Scientist: The surface in question is a mostly helical patch, edged by loops, on a STAS domain protein from Amycolatopsis. An antibody Fv covers it.

The target sequence is MTTIVFDTLTCTWTTPEEQTALLRLDGDLDHSCSAEFAELIATRLAATPGLRTLRLDCGALGRCDTSGLSALLMTRRHTEAAGVVLRLDNRGAALERLLGVTGTRYYLTGEAAADRERRDT

The starting Fv is VH: QVQLVQSGAEVKKPGSSVKVSCKASGYDFDLDAIHWVRQAPGQGLEWMGVIAIGDGLTDYNQRFKGRVTITADESTSTAYMELSSLRSEDTAVYYCARADFELLYLEYWGQGTLVTVSS VL: DIVMTQTPLSLSVTPGQPASISCRSSRSVDDLYGFIILHWYLQKPGQSPQLLIYKISNRAIGVPDRFSGSGSGTDFTLKISRVEAEDVGVYYCSQRYLLKSTFGQGTKLEIK

Backbone model:
């Protein structure tokens, strides 16, 4: 278990299963920490060859602005380059809305929004 | 269906402020984003900014350098755009627009609000 | 921020002839940090803008198949295979990145 503290965000890295890492996000992912967060992911992926899945636990995630979202997009690029499946677990309503209005939900989660594609009826 | 209805035309003096409203109906206001776009007479479209309603998260065109403030009132399903320190070149039709949910193009547009800035 | 540059800024076309409008983005749609989405709008005289092409090449509902969009990287093209009188108006390319959007300068299409 490794805990990394940024200005507004605390991250806890664990390995609950072989080839799976879990990163718990507690606090705000915003402009104050987004660059450092993306660097953390890159560093941990490089140090963990053979990893197959990275799960971000968003259950305690507070505010995420567009800088924070850019860091999540970068995370997806890093995991893709490393051959690692990215999951965003326990997404709250605020994050779901941000993913929707930015059109990034499918790219980041693999979940289609077909049941929400036409809401103006 | 989906409608965006804007406040009426305004005539303003240089140096003053204007606040244009955009009332939404026919969809879940707090699940979406409202964009503001202006068009000066005979000119092209100029994006001004956006508010993601549920989070209150905003983003702006840097050309306005903090003169634009976009807000929303979820209880009345109304978005607002305030432009301060008005100049004659701010004379334009101001549109609000709603992005399509997953495709992110500006699908529904308000009728436009003419703001005239003159002494 | 991303700048969209359209050429030409004006077209005069004989009915039945093809037309082509180019749009260049200051940032590639393949950039590492970007989920950049490119659209085309048509603003007919006296009307609000309306969607024509979304995500580079997909025609909006009701748009005739004589309209097509293509491109990649920084360079995008809208083509009209046979211009008709109802195609007059101003064509805008637009990009969207997260919450931000920008428009090209517009290309005015007129019938010769």
């Amino acid at each position: 278990m490794t805990t990394i503290v940024f200005d507004t965000l605390t991250c806890t890295w664990t390995t609950p299963e072989e080839q799976t890492a879990l990163l718990r996000l507690d606090g705000d992912l915003d402009h104050s920490c987004s660059a450092e967060f993306a660097e953390l992911i890159a560093t941990r992926l490089a140090a963990t060859p053979g990893l197959r899945t990275l799960r971000l636990d968003c259950g305690a995630l507070g505010r995420c602005d567009t800088s924070g979202l850019s860091a999540l997009l970068m995370t997806r690029r890093h995991t893709e380059a490393a051959g690692v499946v990215l999951r965003l677990d326990n997404r709250g309503a605020a994050l779901e809305r941000l993913l929707g209005v930015t059109g990034t939900r499918y790219y980041l989660t693999g979940e289609a929004a077909a049941d929400r594609e036409r809401r103006d009826t | 269906q989906v409608q965006l209805v804007q406040s009426g035309a305004e005539v303003k003096k240089p140096g003053s402020s204007v606040k244009v409203s955009c009332k939404a109906s026919g969809y879940d206001f707090d699940l979406d984003a409202i964009h503001w776009v202006r068009q000066a007479p005979g000119q092209g479209l100029e994006w001004m900014g956006v508010i993601a309603i549920g989070d209150g998260l905003t983003d702006y065109n840097q050309r306005f350098k903090g003169r634009v403030t976009i807000t929303a009132d979820e209880s009345t399903s109304t978005a607002y755009m305030e432009l301060s320190s008005l100049r004659s070149e701010d004379t334009a039709v101001y549109y609000c627009a709603r992005a399509d949910f997953e495709l992110l193009y500006l699908e529904y547009w308000g009728q436009g609000t003419l703001v005239t800035v003159s002494s | 921020d991303i700048v969209m540059t359209q050429t030409p800024l004006s077209l005069s076309v004989t009915p039945g002839q093809p037309a082509s409008i180019s749009c260049r983005s200051s940032r590639s749609v393949d950039d590492l940090y970007g989920f950049i989405i490119l659209h085309w709008y048509l603003q007919k005289p006296g009307q609000s803008p309306q969607l024509l092409i979304y995500k580079i090449s997909n025609r909006a509902i009701g748009v005739p198949d004589r309209f097509s969009g293509s491109g990649s990287g920084t360079d995008f093209t809208l083509k009209i295979s046979r211009v008709e009188a109802e195609d007059v108006g101003v064509y805008y390319c637009s990009q969207r990145y997260l919450l931000k959007s920008t428009f090209g300068q517009g290309t005015k299409l007129e019938i010769k």

How should I read the results?

Colleague: All structures and outcomes here are computed predictions about the interface, not measurements. HC and LC mark the heavy and light chains, and numbering is sequential along each chain. Each mutant is compared with the working design, the best one so far.

Scientist: What happens with HC L31I and LC Y97F together?

Colleague: HC L31, in CDR-H1, rests against target R97, and LC Y97, in CDR-L3, hydrogen-bonds to target S70. Predicted affinity falls. The mutant has no reliable pose, so its contacts are unknown. Losing the tyrosine hydroxyl may matter, but the swaps can't be separated.

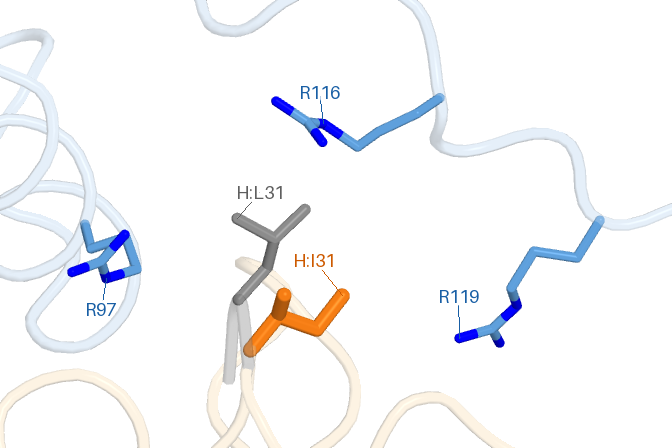
HC L31I near target R97, R116 and R119, with the old side chain gray, the new one orange and target residues blue. The close-ups each come from a single predicted structure, whose polar contacts are dashed; only those that persist from model to model count as bonds in the text.

Scientist: And HC L31D with HC F101N?

Colleague: The leucine lies against target R97, and F101, in CDR-H3, against target R116. This pair comes out ahead in the prediction and becomes the working design. Both new residues keep those partners. Polar side chains plausibly suit the exposed arginines better, though neither swap can take the credit alone.

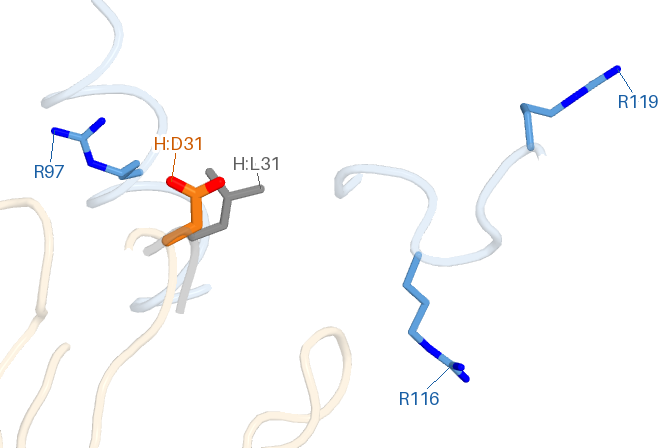
HC L31D with target R97, R116 and R119.

Scientist: What about LC F35L, in CDR-L1?

Colleague: The phenylalanine touches target L73, T104 and Y107. Predicted affinity rises, and the swap is carried forward. Leucine keeps L73 and Y107 but gives up T104, while HC L104 loses target T102. Lost contacts don't explain a gain; perhaps the smaller, flexible side chain fits more comfortably.

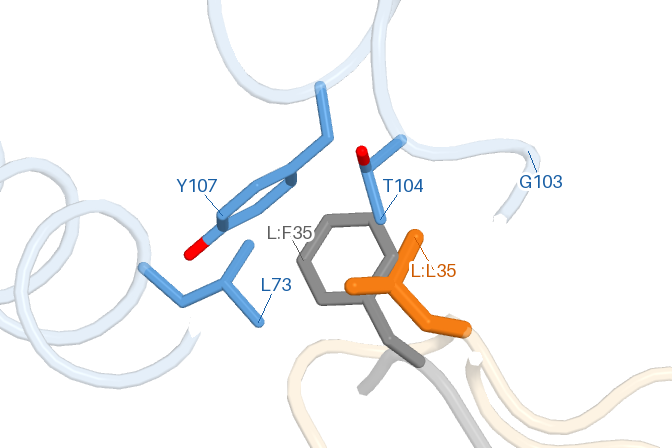
LC F35L with target L73, T104 and Y107.

Scientist: Suppose the charge is reversed with HC E102R.

Colleague: This CDR-H3 glutamate has no consistent partner in the working design. The mutant comes out behind in the prediction. Arginine only grazes target D115, and HC A33 loses target V101. No salt bridge appears, and the cause of the drop is unclear.

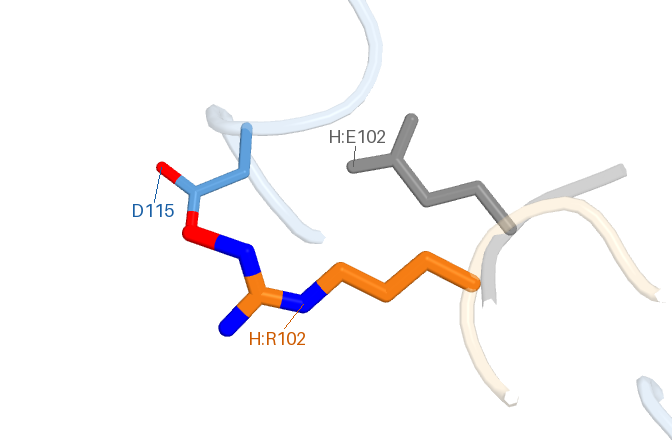
HC E102R beside target D115.

Scientist: How does HC A33V fare alongside LC Y33L?

Colleague: HC A33, in CDR-H1, touches target V101, while LC Y33, in CDR-L1, spans target L73, R77 and Y107. Predicted affinity is lower. Valine keeps V101, but leucine misses R77, and HC D31 loses target R97. The tyrosine's reach may be valuable, although either swap could be responsible.

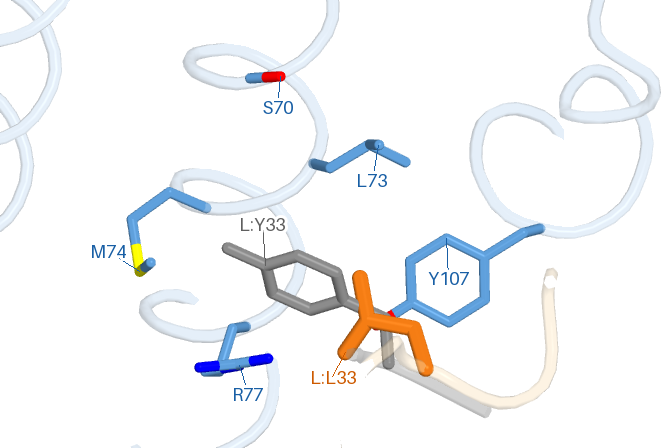
LC Y33L with target L73, R77 and Y107.

Scientist: What does LC L98N do?

Colleague: That CDR-L3 leucine nestles against target L69, L73 and T102. Predicted affinity falls sharply, and no dependable pose emerges. Asparagine is similar in size but polar, so the likely cost is placing an amide against a largely hydrophobic patch.

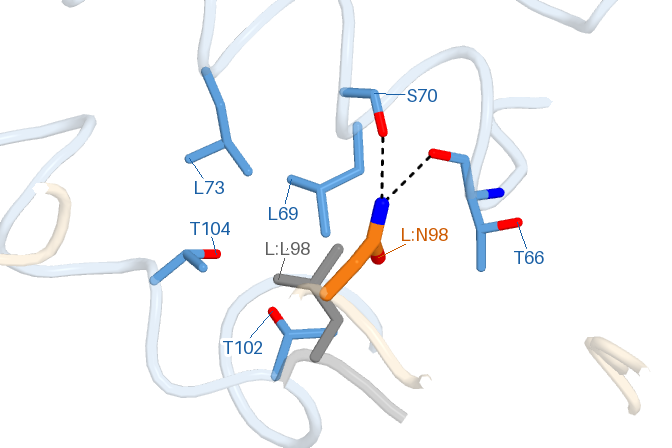
LC L98N among target L69, L73 and T102.

Scientist: And LC L98I at the same position?

Colleague: Starting from the same leucine contacts, predicted affinity is essentially unchanged, so leucine stays. Isoleucine holds target L69 and T102 without L73, and the salt bridge from HC D55 to target R97 disappears. The patch seems to accept a different shape if the side chain remains aliphatic.

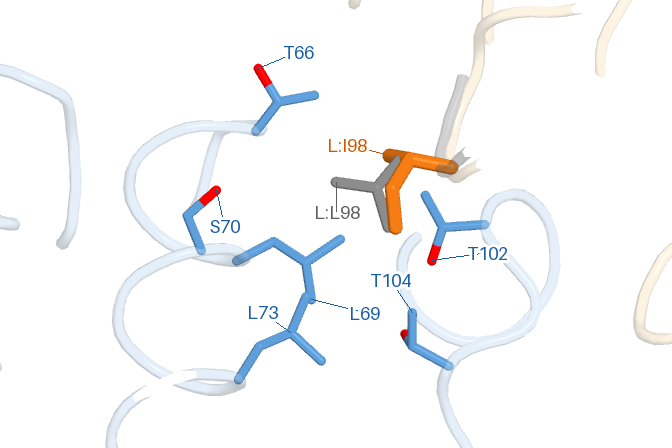
LC L98I among target L69, L73 and T102.

Scientist: Next door, what about LC L99A?

Colleague: LC L99 lies across target T66 and T102. The mutant comes out far behind in the prediction, with no trustworthy pose. A lone methyl group probably can't cover the threonine surfaces that leucine buries.

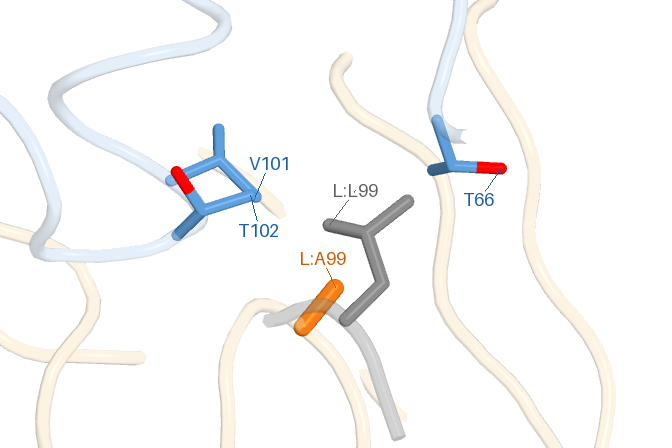
LC L99A with target T66, V101 and T102.

Scientist: In CDR-H2, how do HC G54A and HC L57Y do together?

Colleague: G54 just brushes target R97, and L57 contacts target D65 and L98. Predicted affinity falls. Alanine now presses against R97, while tyrosine keeps D65, trades L98 for target T66 and hydrogen-bonds to that threonine. HC L104 also picks up target G103. These additions don't explain the decline, though larger side chains might strain the loop.

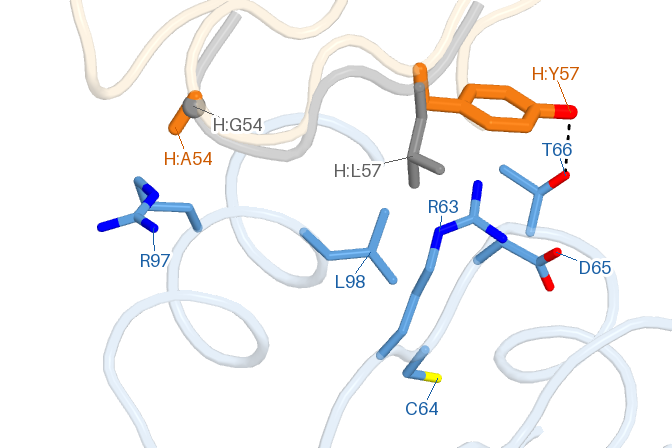
HC L57Y and HC G54A with target D65, T66, R97 and L98.

Scientist: What comes of HC A99Q?

Colleague: This CDR-H3 alanine makes no lasting contact with the target. Predicted affinity is higher, and glutamine joins the working design. It hydrogen-bonds to the backbone of target V101. Its length and amide group likely let it satisfy a polar backbone atom that alanine can't.

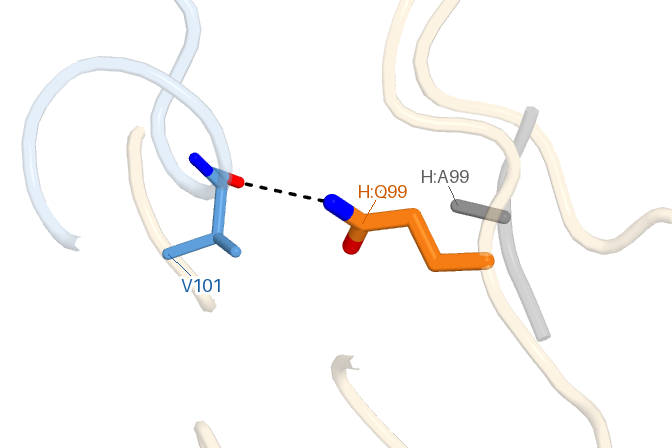
HC A99Q beside target V101.

Scientist: What if HC A33V is paired with LC G34E?

Colleague: Neither HC A33 nor LC G34, in CDR-L1, has a stable contact at this stage. The mutant comes out about level in the prediction and isn't kept. Valine meets target V101, and glutamate skims target G103 and Y106. HC L104 gains V101 and LC L35 gains target T104, but LC Y33 loses target L73 and M74, and HC D55 loses its hydrogen bond to the target L98 backbone. Gains and losses may simply cancel.

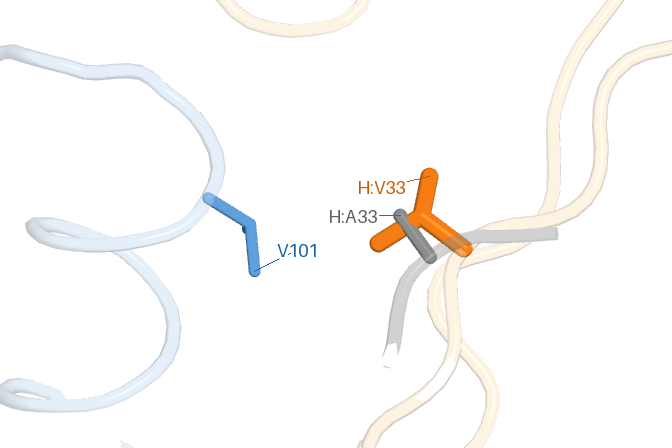
HC A33V beside target V101.

Scientist: And HC L57Y on its own?

Colleague: The leucine still sits on target D65 and L98. Predicted affinity is lower. This time tyrosine finds no consistent partner. The HC D55 bond to target L98 goes, as do the contacts of LC Y33 with target M74 and LC L99 with target T66. Both tyrosine mutants lose the leucine's contact with target L98, suggesting the ring fits this spot poorly.

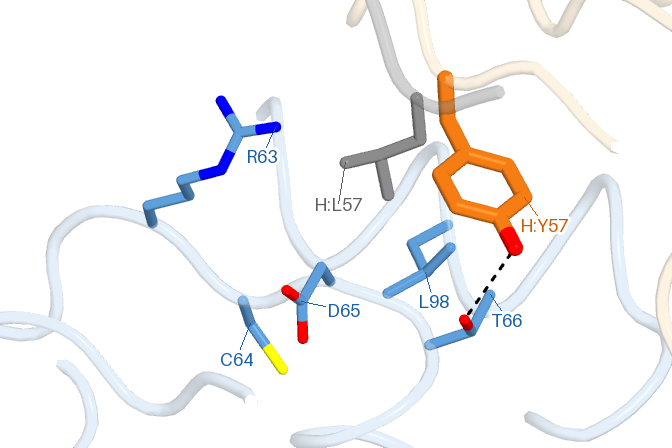
HC L57Y with target D65, T66 and L98.

Scientist: What does HC Q99V do?

Colleague: The glutamine bonds to the target V101 backbone. Valine comes out behind in the prediction. It has no regular contact, and both HC D55 and HC L57 let go of target L98. Like alanine, valine is short and has no side-chain hydrogen-bonding group, which supports the idea that glutamine's bond matters.

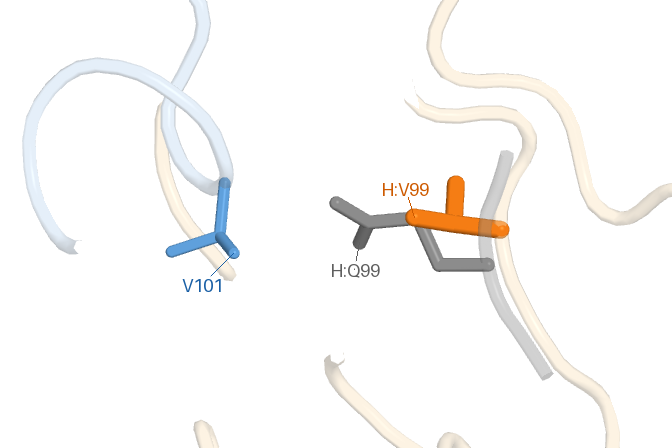
HC Q99V beside target V101.

Scientist: How about LC L98H?

Colleague: The leucine now touches target L69 and T102. Predicted affinity falls steeply. Histidine contacts L69 and target L73 but misses T102. LC L35 gains target T104, yet LC Y33 loses target M74 and R77, and HC D55 loses its bond to target L98. Taken with asparagine and isoleucine, this suggests the patch wants an aliphatic side chain and tolerates polar ones badly.

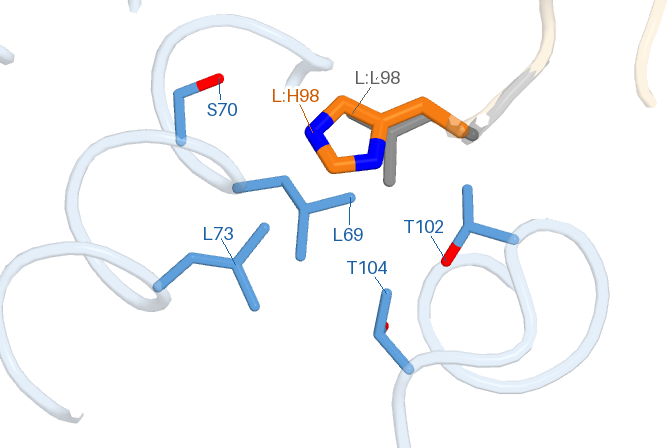
LC L98H among target L69, L73 and T102.

Scientist: What does HC E102R do in the present working design?

Colleague: Here the glutamate lightly touches target A113. Predicted affinity holds about steady, so glutamate stays. Arginine has no persistent contact, while HC N101 gains target V101. Arginine helps in neither background, probably because it never finds a firm partner.

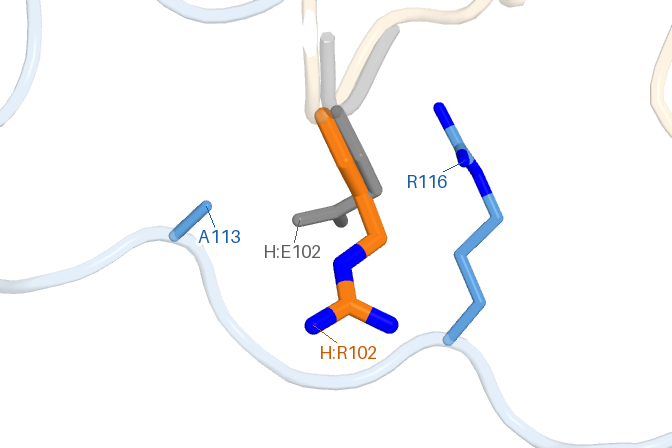
HC E102R near target A113 and R116.

Scientist: And the reversal, LC L35F?

Colleague: Leucine rests on target L73 and Y107. Predicted affinity falls. Phenylalanine keeps both and regains target T104, but HC D55 loses its bond to the target L98 backbone. The prediction prefers leucine in both directions, so the ring's extra contact may come at the price of a poorer overall fit.

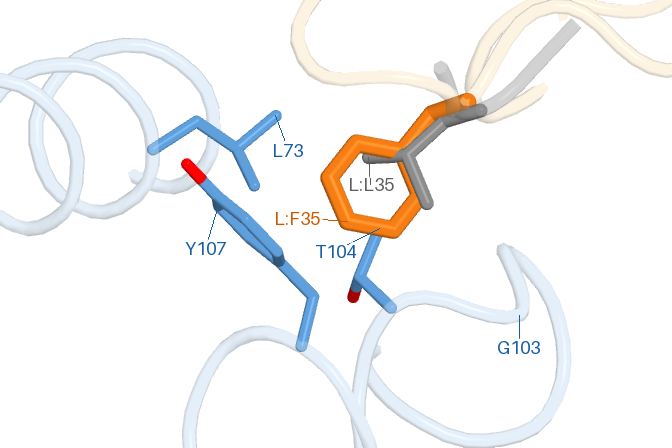
LC L35F with target L73, T104 and Y107.

Scientist: Which design is best overall?

Colleague: The one carrying HC L31D, HC F101N, HC A99Q and LC F35L. Its predicted affinity is far higher than the starting design's, and its interface is modelled with confidence.

Its sequence is VH: QVQLVQSGAEVKKPGSSVKVSCKASGYDFDDDAIHWVRQAPGQGLEWMGVIAIGDGLTDYNQRFKGRVTITADESTSTAYMELSSLRSEDTAVYYCARQDNELLYLEYWGQGTLVTVSS VL: DIVMTQTPLSLSVTPGQPASISCRSSRSVDDLYGLIILHWYLQKPGQSPQLLIYKISNRAIGVPDRFSGSGSGTDFTLKISRVEAEDVGVYYCSQRYLLKSTFGQGTKLEIK

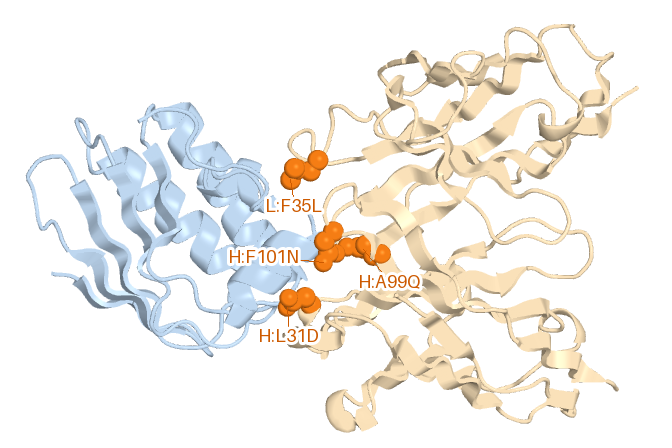
The whole final complex, with the target pale blue, the binder pale orange and side chains that differ from the start as orange spheres.

Scientist: So what does this target want from a binder?

Colleague: The predictions favor aliphatic side chains on its hydrophobic patch: leucine or isoleucine at LC 98 against target L69 and T102, and leucine at LC 99 across target T66 and T102. They also favor leucine at LC 35 against target L73 and Y107, and at HC 57 against target D65 and L98. LC Y33 spreads over target L73, M74, R77 and Y107, though it is never swapped alone.

Polar groups complete the modelled interface. HC Q99 and LC R96 both hydrogen-bond to the target V101 backbone. Target R97 lies against HC D31, hydrogen-bonds to the HC G54 backbone and forms a salt bridge with HC D55, which also bonds to the target L98 backbone.

The predictions argue most strongly against polar residues at LC 98 and trimming LC 99 to alanine. They also disfavor phenylalanine at LC 35, tyrosine at HC 57 and short nonpolar residues at HC 99. At this surface, they appear to reward a well-fitting side chain over one that merely touches more.